Engineer: The site on this bacterial toxin mixes greasy helical surface with charged side chains, so an antibody has to cover the first while accommodating the second. Our Fv and its target are numbered sequentially along each chain.

The toxin: MPVTYHLTPDAQSDLIGIHRFTLAQWGTTQSKTYLSGLRQTILLLAETPSLGKNRPEVRMNVFSFPYSSHVIYYIQHEHQFVVFGILHKSMVPLAHLAEREII

The starting Fv: VH: QVQLQQSGPRLVRPSQTLSLTCAISGDSVSNDDYGWSWIRQSPSRGLEWLGRTYWEDGWRNDYAVSVKSRITVNPDTSRNQFTLQLNSVTPEDTALYYCARSDTIAFGLPGSFEYWGQGTLVTVSS VL: QSALTQPASVSGSPGQSITISCTGTSSDVGGYKFVSWYQQHPDKAPKVLLYEVSKRASGVSSRFSGSKSGNTASLTISGLQAEDQADYHCSSLANQYYQVFGGGTKLTVL

Here is the predicted structure of the unmutated complex.
Amino acid sequence: MPVTYHLTPDAQSDLIGIHRFTLAQWGTTQSKTYLSGLRQTILLLAETPSLGKNRPEVRMNVFSFPYSSHVIYYIQHEHQFVVFGILHKSMVPLAHLAEREII
Amino acid sequence: QVQLQQSGPRLVRPSQTLSLTCAISGDSVSNDDYGWSWIRQSPSRGLEWLGRTYWEDGWRNDYAVSVKSRITVNPDTSRNQFTLQLNSVTPEDTALYYCARSDTIAFGLPGSFEYWGQGTLVTVSS
Amino acid sequence: QSALTQPASVSGSPGQSITISCTGTSSDVGGYKFVSWYQQHPDKAPKVLLYEVSKRASGVSSRFSGSKSGNTASLTISGLQAEDQADYHCSSLANQYYQVFGGGTKLTVL
């Protein structure tokens, strides 16, 4: 059974912002390399969700995992792996994640 | 200039496979900045996105639920084109078919359709 | 039946402003800032007017503007001209990787 991940609409918006920022700052090649690594990291976490750090101050059963300048925020709910935030490491998680939907 | 030139038969019999080709000039089908879609238009359903192919660490496809059991969209890098195959057609598949290029945003998320082919009216009739 | 709801037709006089609505759900229009608008003249392929809700495509007049509130996106055409008579389609990103269209709106310039 292939391991899959679900990006919430908010996480997709984060990802679009990352794409545009990296393209503008670093150009096409480095932007693609950065995003390829991010995707591979999310796939790794989907296979092994326990690699992340428990973040109960954000929300019950939320985990985070660093990737370069960003932090991936996800939850394992039953048999579903859900990424609901991908924030720059300088951002305060509670300020940006508190009202996000998991779906 | 990016141009999309369509070809393929305009009449297909029920139960057969509808096959269309979209030739690309001014860009490459393997350009991973873009996705390559088929969209159809009929009076009863309006515009309907059918599916796409794109490169994201390998060739990937996304297909509309309404046709996913019957559709295949394939790139052809040697001829710089992409194709639509729609199996087991019925008269309800009669439509004006377009190919189109969309942006590919991170992780293959699609954007708007900036370039469109000229359209091919396909009639499914016995 | 289309995934997004547009009025079937709208009309206006030259010089007037008109607005075309496009209503979806929280899984498409409401959930993303990835709504596009297309203009289609008879016997022509659609042409993108707006993308990302309100950004104008290259060469598109500033008479075309877009907005979104909740699950409804809007296209506004100010200073109507005869060449604006066409069909208008909205589209949105839906459920990650899908694209959905509205049923289309026929604009008549009287």
């Amino acid at each position: 059974m292939p391991v899959t991940y679900h990006l919430t609409p908010d996480a997709q918006s984060d990802l679009i912002g990352i794409h545009r920022f990296t393209l503008a700052q670093w150009g096409t090649t480095q932007s693609k390399t950065y995003l390829s690594g991010l995707r591979q990291t999310i796939l790794l976490l989907a296979e092994t969700p326990s690699l992340g750090k428990n973040r109960p101050e954000v929300r019950m059963n939320v985990f985070s995992f660093p990737y370069s300048s960003h932090v991936i925020y996800y939850i394992q709910h039953e048999h579903q792996f859900v990424v609901f935030g991908i924030l720059h490491k300088s951002m305060v998680p509670l300020a940006h994640l508190a009202e996000r939907e998991i779906i | 200039q990016v141009q999309l030139q369509q070809s393929g038969p305009r009449l297909v019999r029920p139960s057969q496979t509808l096959s269309l080709t979209c030739a690309i000039s001014g860009d490459s089908v393997s350009n991973d900045d873009y996705g390559w879609s088929w969209i159809r238009q009929s009076p009863s359903r309006g515009l309907e996105w059918l599916g796409r192919t794109y490169w994201e660490d390998g060739w990937r496809n996304d297909y509309a639920v309404s046709v996913k059991s019957r559709i295949t969209v394939n790139p052809d890098t040697s001829r710089n084109q992409f194709t639509l195959q729609l199996n087991s057609v019925t008269p309800e598949d009669t439509a004006l078919y377009y190919c189109a290029r969309s942006d590919t945003i991170a992780f293959g998320l699609p954007g708007s359709f900036e370039y469109w082919g000229q359209g091919t009216l396909v009639t499914v009739s016995s | 039946q289309s995934a997004l709801t547009q009025p079937a037709s709208v009309s206006g006089s030259p010089g007037q402003s008109i607005t075309i609505s496009c209503t979806g759900t929280s899984s498409d229009v409401g959930g993303y800032k990835f709504v596009s608008w297309y203009q289609q003249h008879p016997d022509k392929a659609p042409k993108v007017l707006l993308y990302e809700v309100s950004k104008r495509a290259s060469g598109v007049s500033s008479r075309f503007s877009g907005s979104k509130s909740g699950n409804t996106a809007s296209l506004t055409i100010s200073g109507l001209q005869a060449e604006d008579q066409a069909d208008y389609h909205c589209s949105s990103l839906a459920n990650q990787y899908y694209q959905v269209f509205g049923g289309g709106t026929k604009l008549t310039v009287l």

How do they meet?

Analyst: Every structure and binding effect here is predicted by computation, not measured in a laboratory. In CDR-H3, heavy I105, A106 and L109 lie along the toxin helix bearing Q12, L15, I16 and H19, while heavy F107 sits among toxin Y5, L7, L15, L38, R39 and I42. Heavy D32 and D33 form salt bridges with toxin K32, as light E52 does with toxin R20. This is our first reference, and any step that ranks higher replaces it.

Engineer: What does heavy I105L+A106G do?

Analyst: It ranks lower. In the reference, both residues touch toxin H19, and the alanine also meets L15 and L35. The variant has no reliable pose. Glycine may cost packing and loosen the loop, but this step cannot separate the mutations.

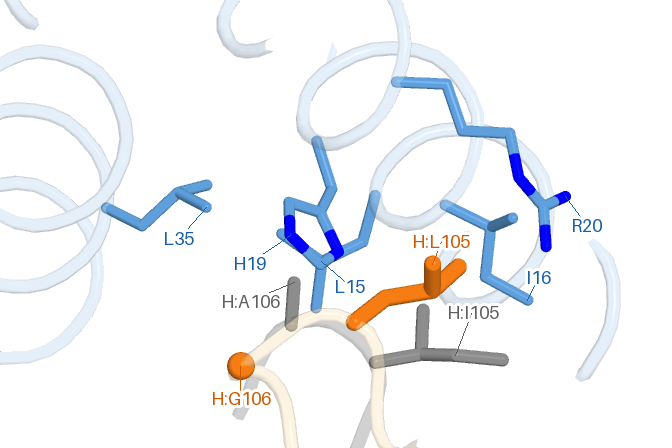
Heavy I105L+A106G overlaid on the reference pose, with old side chains gray, new ones orange and toxin L15, I16, H19, R20 and L35 blue. The close-ups each come from a single predicted structure, whose polar contacts are dashed; a bond that most other predictions lack is treated as absent in the text.

Engineer: And heavy F107D + light E52Q?

Analyst: That ranks far lower, and its placement is uncertain. Aspartate puts charge where a ring fills a mostly hydrophobic pocket, and glutamine removes the charge that pairs with toxin R20. Either could be costly.

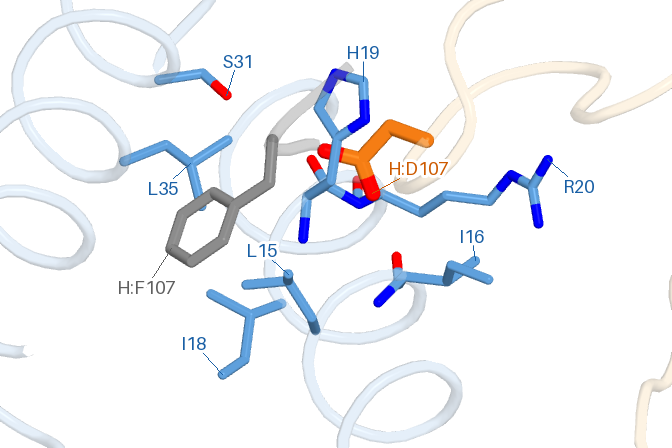
Heavy F107D overlaid on the reference pose, with toxin residues including L15, H19 and L35.

Engineer: What about heavy D103E?

Analyst: It ranks higher and becomes the reference. This CDR-H3 aspartate has no stable contact, whereas glutamate forms a salt bridge with toxin R20, presumably thanks to its longer reach. That seems to outweigh lost contacts, including light Y32's hydrogen bond to toxin Q12.

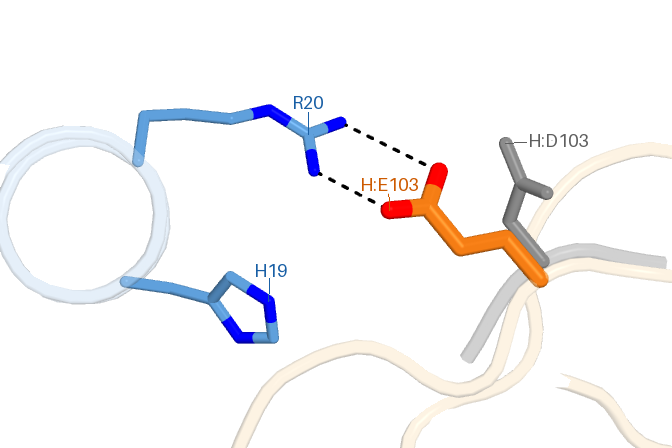
Heavy D103E with toxin H19 and R20.

Engineer: How does light Y97N fare?

Analyst: About level, so the reference stays. The CDR-L3 tyrosine only grazes toxin Y5 and R39, and asparagine holds no contact, suggesting that little rests on this side chain.

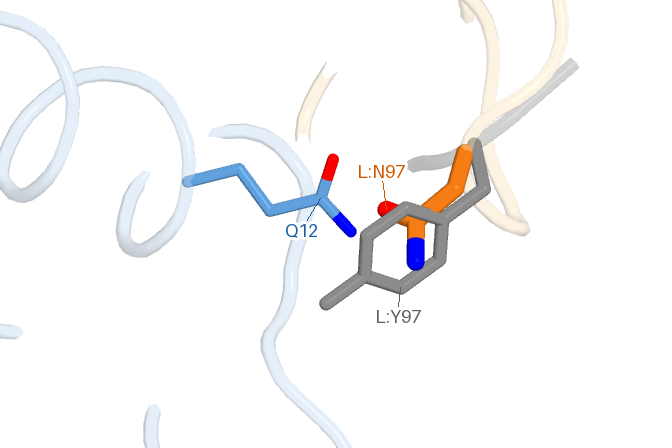
Light Y97N with toxin Q12, the earlier antibody overlaid on the new pose.

Engineer: And heavy E103K+A106L?

Analyst: The pair ranks far lower, with no dependable pose. Lysine would face toxin R20 with a like charge, and leucine may crowd the alanine's space between toxin L15, H19 and L35. Their shares of the loss are unknown.

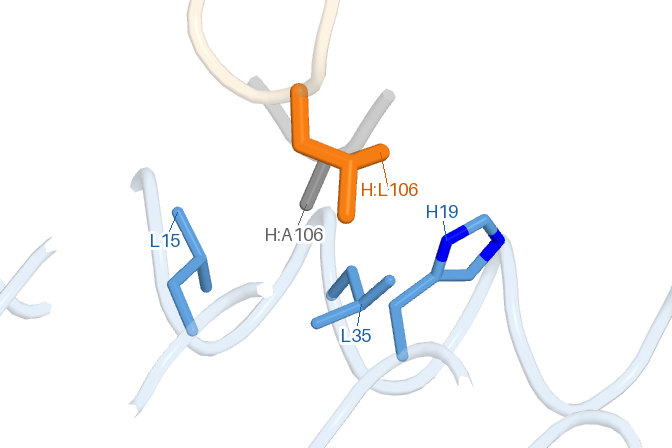
Heavy A106L with toxin L15, H19 and L35.

Engineer: What happens with light G30A+Y32K, in CDR-L1?

Analyst: This step ranks higher, and both mutations carry forward. Alanine brushes toxin P9 where glycine has no lasting contact, and lysine rests on P9 where tyrosine meets Q12. Light F34 picks up toxin Q12, and light Q96 packs against toxin L7, so the benefit may come from the light chain settling differently.

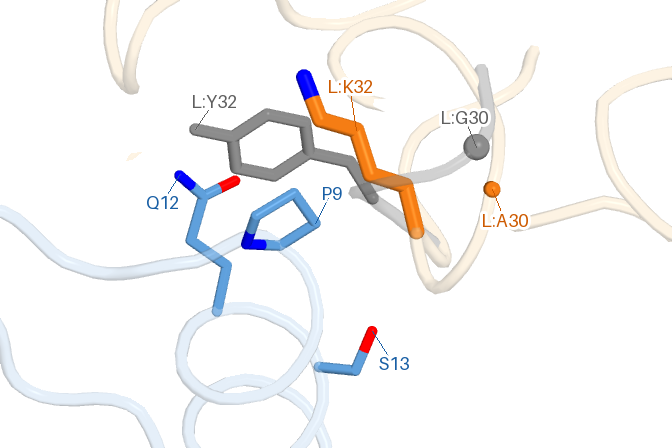
Light G30A+Y32K with toxin P9, Q12 and S13, the earlier antibody overlaid on the new pose.

Engineer: And light E52I, in CDR-L2?

Analyst: It ranks far lower. Isoleucine merely skims toxin R20, so the salt bridge is gone. Heavy E103 loses its own bridge to R20, and heavy A106 its backbone hydrogen bond to toxin H19. The light glutamate apparently helps hold the neighbouring heavy contacts in place.

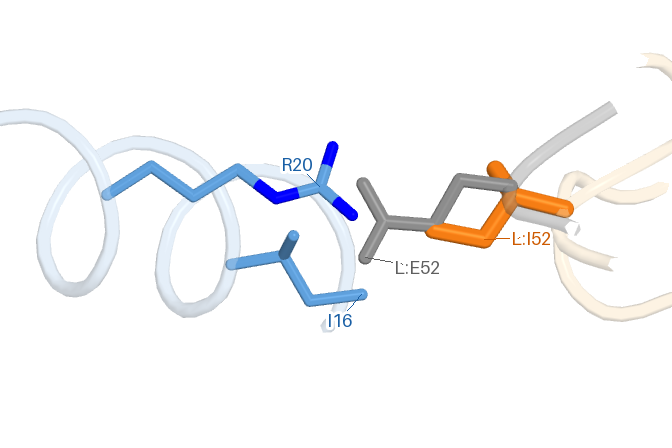
Light E52I with toxin I16 and R20.

Engineer: How about heavy R60Y+L109Y?

Analyst: Far lower than the reference. In CDR-H2, tyrosine removes a positive charge near toxin R39 but finds no steady partner. Heavy Y109 extends beyond toxin Q12 onto L7 and L15, while light Q96 loses its hydrogen bond to the L7 backbone. The ring may displace useful contacts, though neither mutation is isolated.

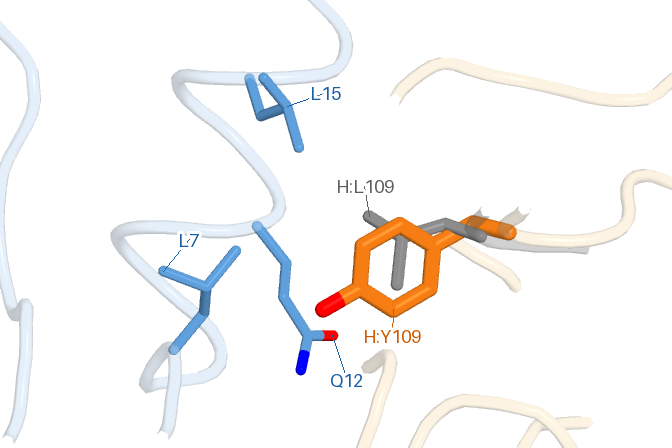
Heavy L109Y with toxin L7, Q12 and L15.

Engineer: And heavy L109I + light K32Y?

Analyst: That combination ranks lower. Isoleucine keeps leucine's contact with toxin Q12, but tyrosine gives up lysine's hold on toxin P9, and heavy A106 comes away from toxin H19. Losing the lysine or changing the branching in CDR-H3 could each be responsible.

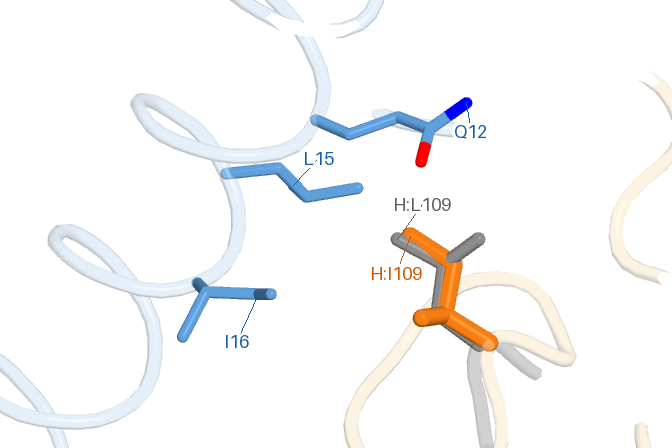
Heavy L109I with toxin Q12, L15 and I16.

Engineer: What does light E52Y do?

Analyst: It ranks lower. Tyrosine lies against toxin I16 and R20, but R20 loses its salt bridges to this position and heavy E103, and heavy A106 loses its hydrogen bond. Packing seems an incomplete substitute for charge here, even with new CDR-H2 contacts to toxin R39.

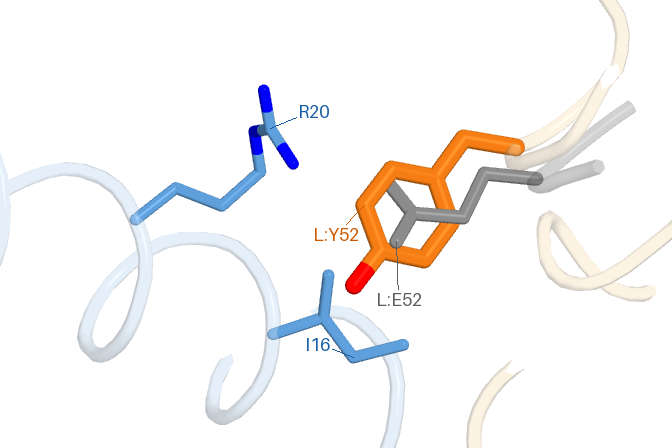
Light E52Y with toxin I16 and R20.

Engineer: And light S27M+L93G?

Analyst: This ranks lower. In CDR-L1, methionine grazes toxin P9, as serine does, and also E101. In CDR-L3, glycine drops leucine's faint contact with toxin Q12. Such marginal contacts don't explain the result.

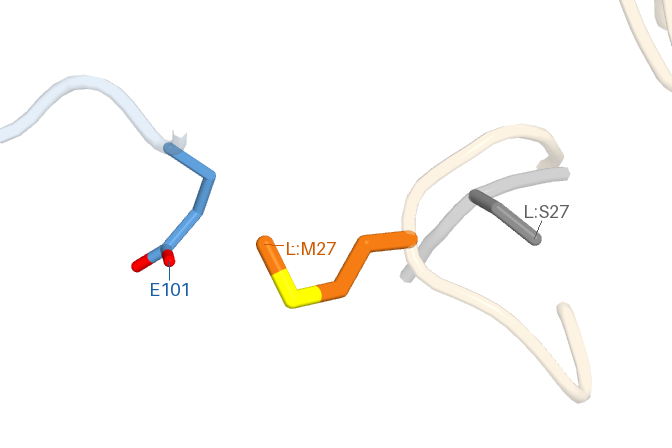
Light S27M with toxin E101.

Engineer: What about heavy E56W + light A30M?

Analyst: The variant ranks higher and is the new reference. Tryptophan trades a CDR-H2 salt bridge with toxin R39 for packing against toxin L35, and heavy D57 takes over the bridge. Methionine loses alanine's slight touch on toxin P9, while light S27 gains a hydrogen bond to toxin E101. Covering a leucine while keeping the arginine paired is a plausible benefit, but the credit belongs to the pair.

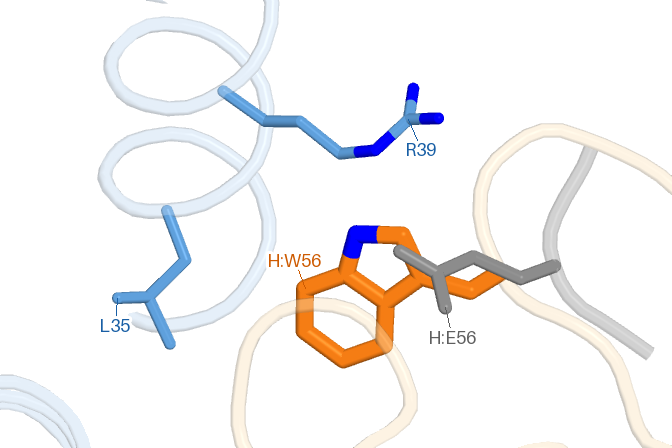
Heavy E56W with toxin L35 and R39.

Engineer: How does heavy I105V+F107Q compare?

Analyst: It ranks far lower and cannot be placed with confidence. Valine shortens the side chain lying on toxin I16 and H19, and glutamine puts a polar group in the phenylalanine's pocket. As with heavy F107D, losing the ring is a likely cause, though again it has company.

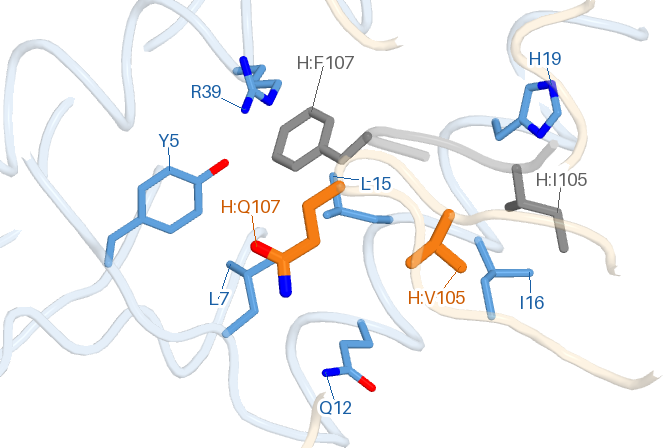
Heavy I105V+F107Q with toxin residues including Y5, L15, I16, H19 and R39.

Engineer: And heavy I105L alone?

Analyst: The ranking is essentially unchanged, and isoleucine stays. Leucine covers the same toxin I16 and H19. That points to heavy A106G as the trouble in the first step, although the reference has changed since.

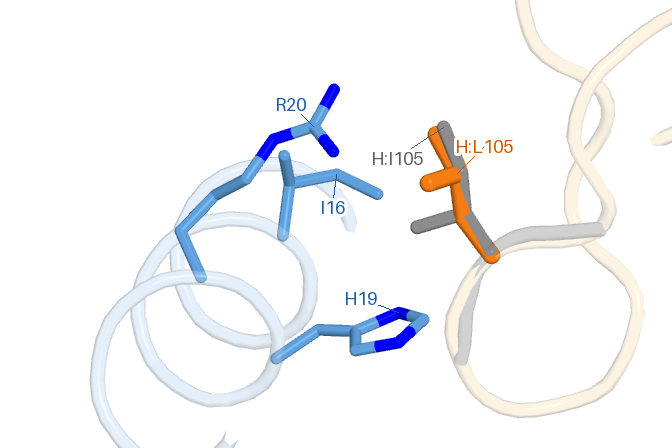
Heavy I105L with toxin I16, H19 and R20.

Engineer: What about heavy R60T + light K32Y?

Analyst: Together they rank far lower. Threonine removes the like charge near toxin R39 and makes no stable contact. In this reference, light K32 lies against toxin P9 and forms a salt bridge with D10, whereas tyrosine only brushes P9. The lost bridge may matter, but heavy R60 could also have a role that its contacts don't show.

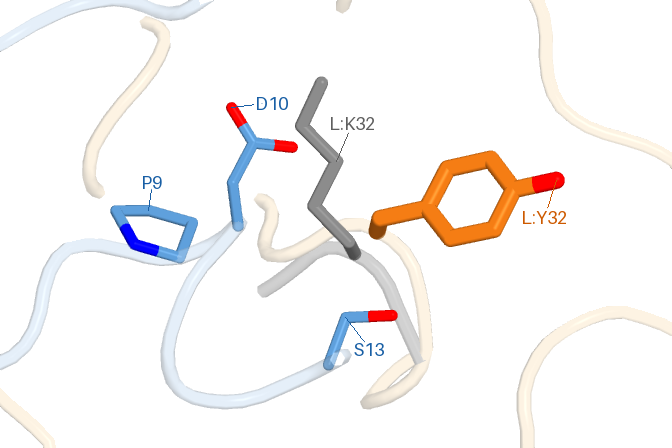
Light K32Y with toxin P9, D10 and S13.

Engineer: Which design ranks highest overall?

Analyst: The one carrying heavy E56W+D103E and light G30M+Y32K. It ranks far higher than the start, with moderate confidence in its predicted interface.

Its sequence: VH: QVQLQQSGPRLVRPSQTLSLTCAISGDSVSNDDYGWSWIRQSPSRGLEWLGRTYWWDGWRNDYAVSVKSRITVNPDTSRNQFTLQLNSVTPEDTALYYCARSETIAFGLPGSFEYWGQGTLVTVSS VL: QSALTQPASVSGSPGQSITISCTGTSSDVMGKKFVSWYQQHPDKAPKVLLYEVSKRASGVSSRFSGSKSGNTASLTISGLQAEDQADYHCSSLANQYYQVFGGGTKLTVL

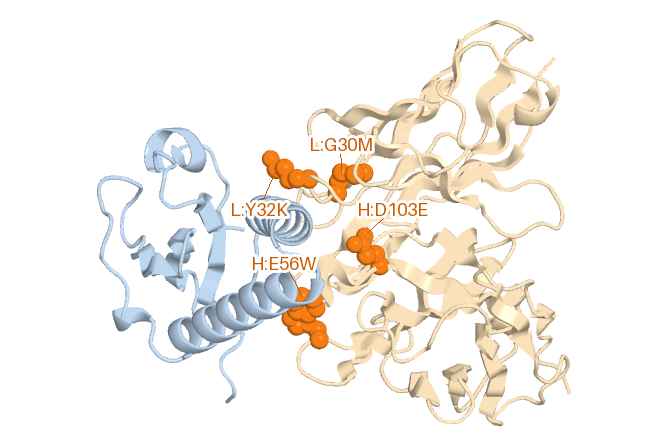
The whole final complex, with the toxin pale blue, the antibody pale orange and side chains that differ from the start as orange spheres.

Engineer: So what does this toxin want from a binder?

Analyst: The predictions favor a hydrophobic CDR-H3: phenylalanine at heavy 107, a small alanine at 106, isoleucine or leucine at 105, and leucine at 109. Around it they favor complementary charges, most clearly glutamates at heavy 103 and light 52 for toxin R20, with heavy-chain aspartates facing toxin K32 and R39. Light K32 beside toxin P9 and D10, and heavy W56 on toxin L35, have support only from paired mutations.

They disfavor trading light E52's charge for hydrophobic bulk. With less certainty, since the mutations come in pairs, they also argue against polar residues at heavy 107, glycine or leucine at heavy 106, lysine at heavy 103, tyrosine at heavy 109, and replacing heavy R60 merely because it sits near another arginine.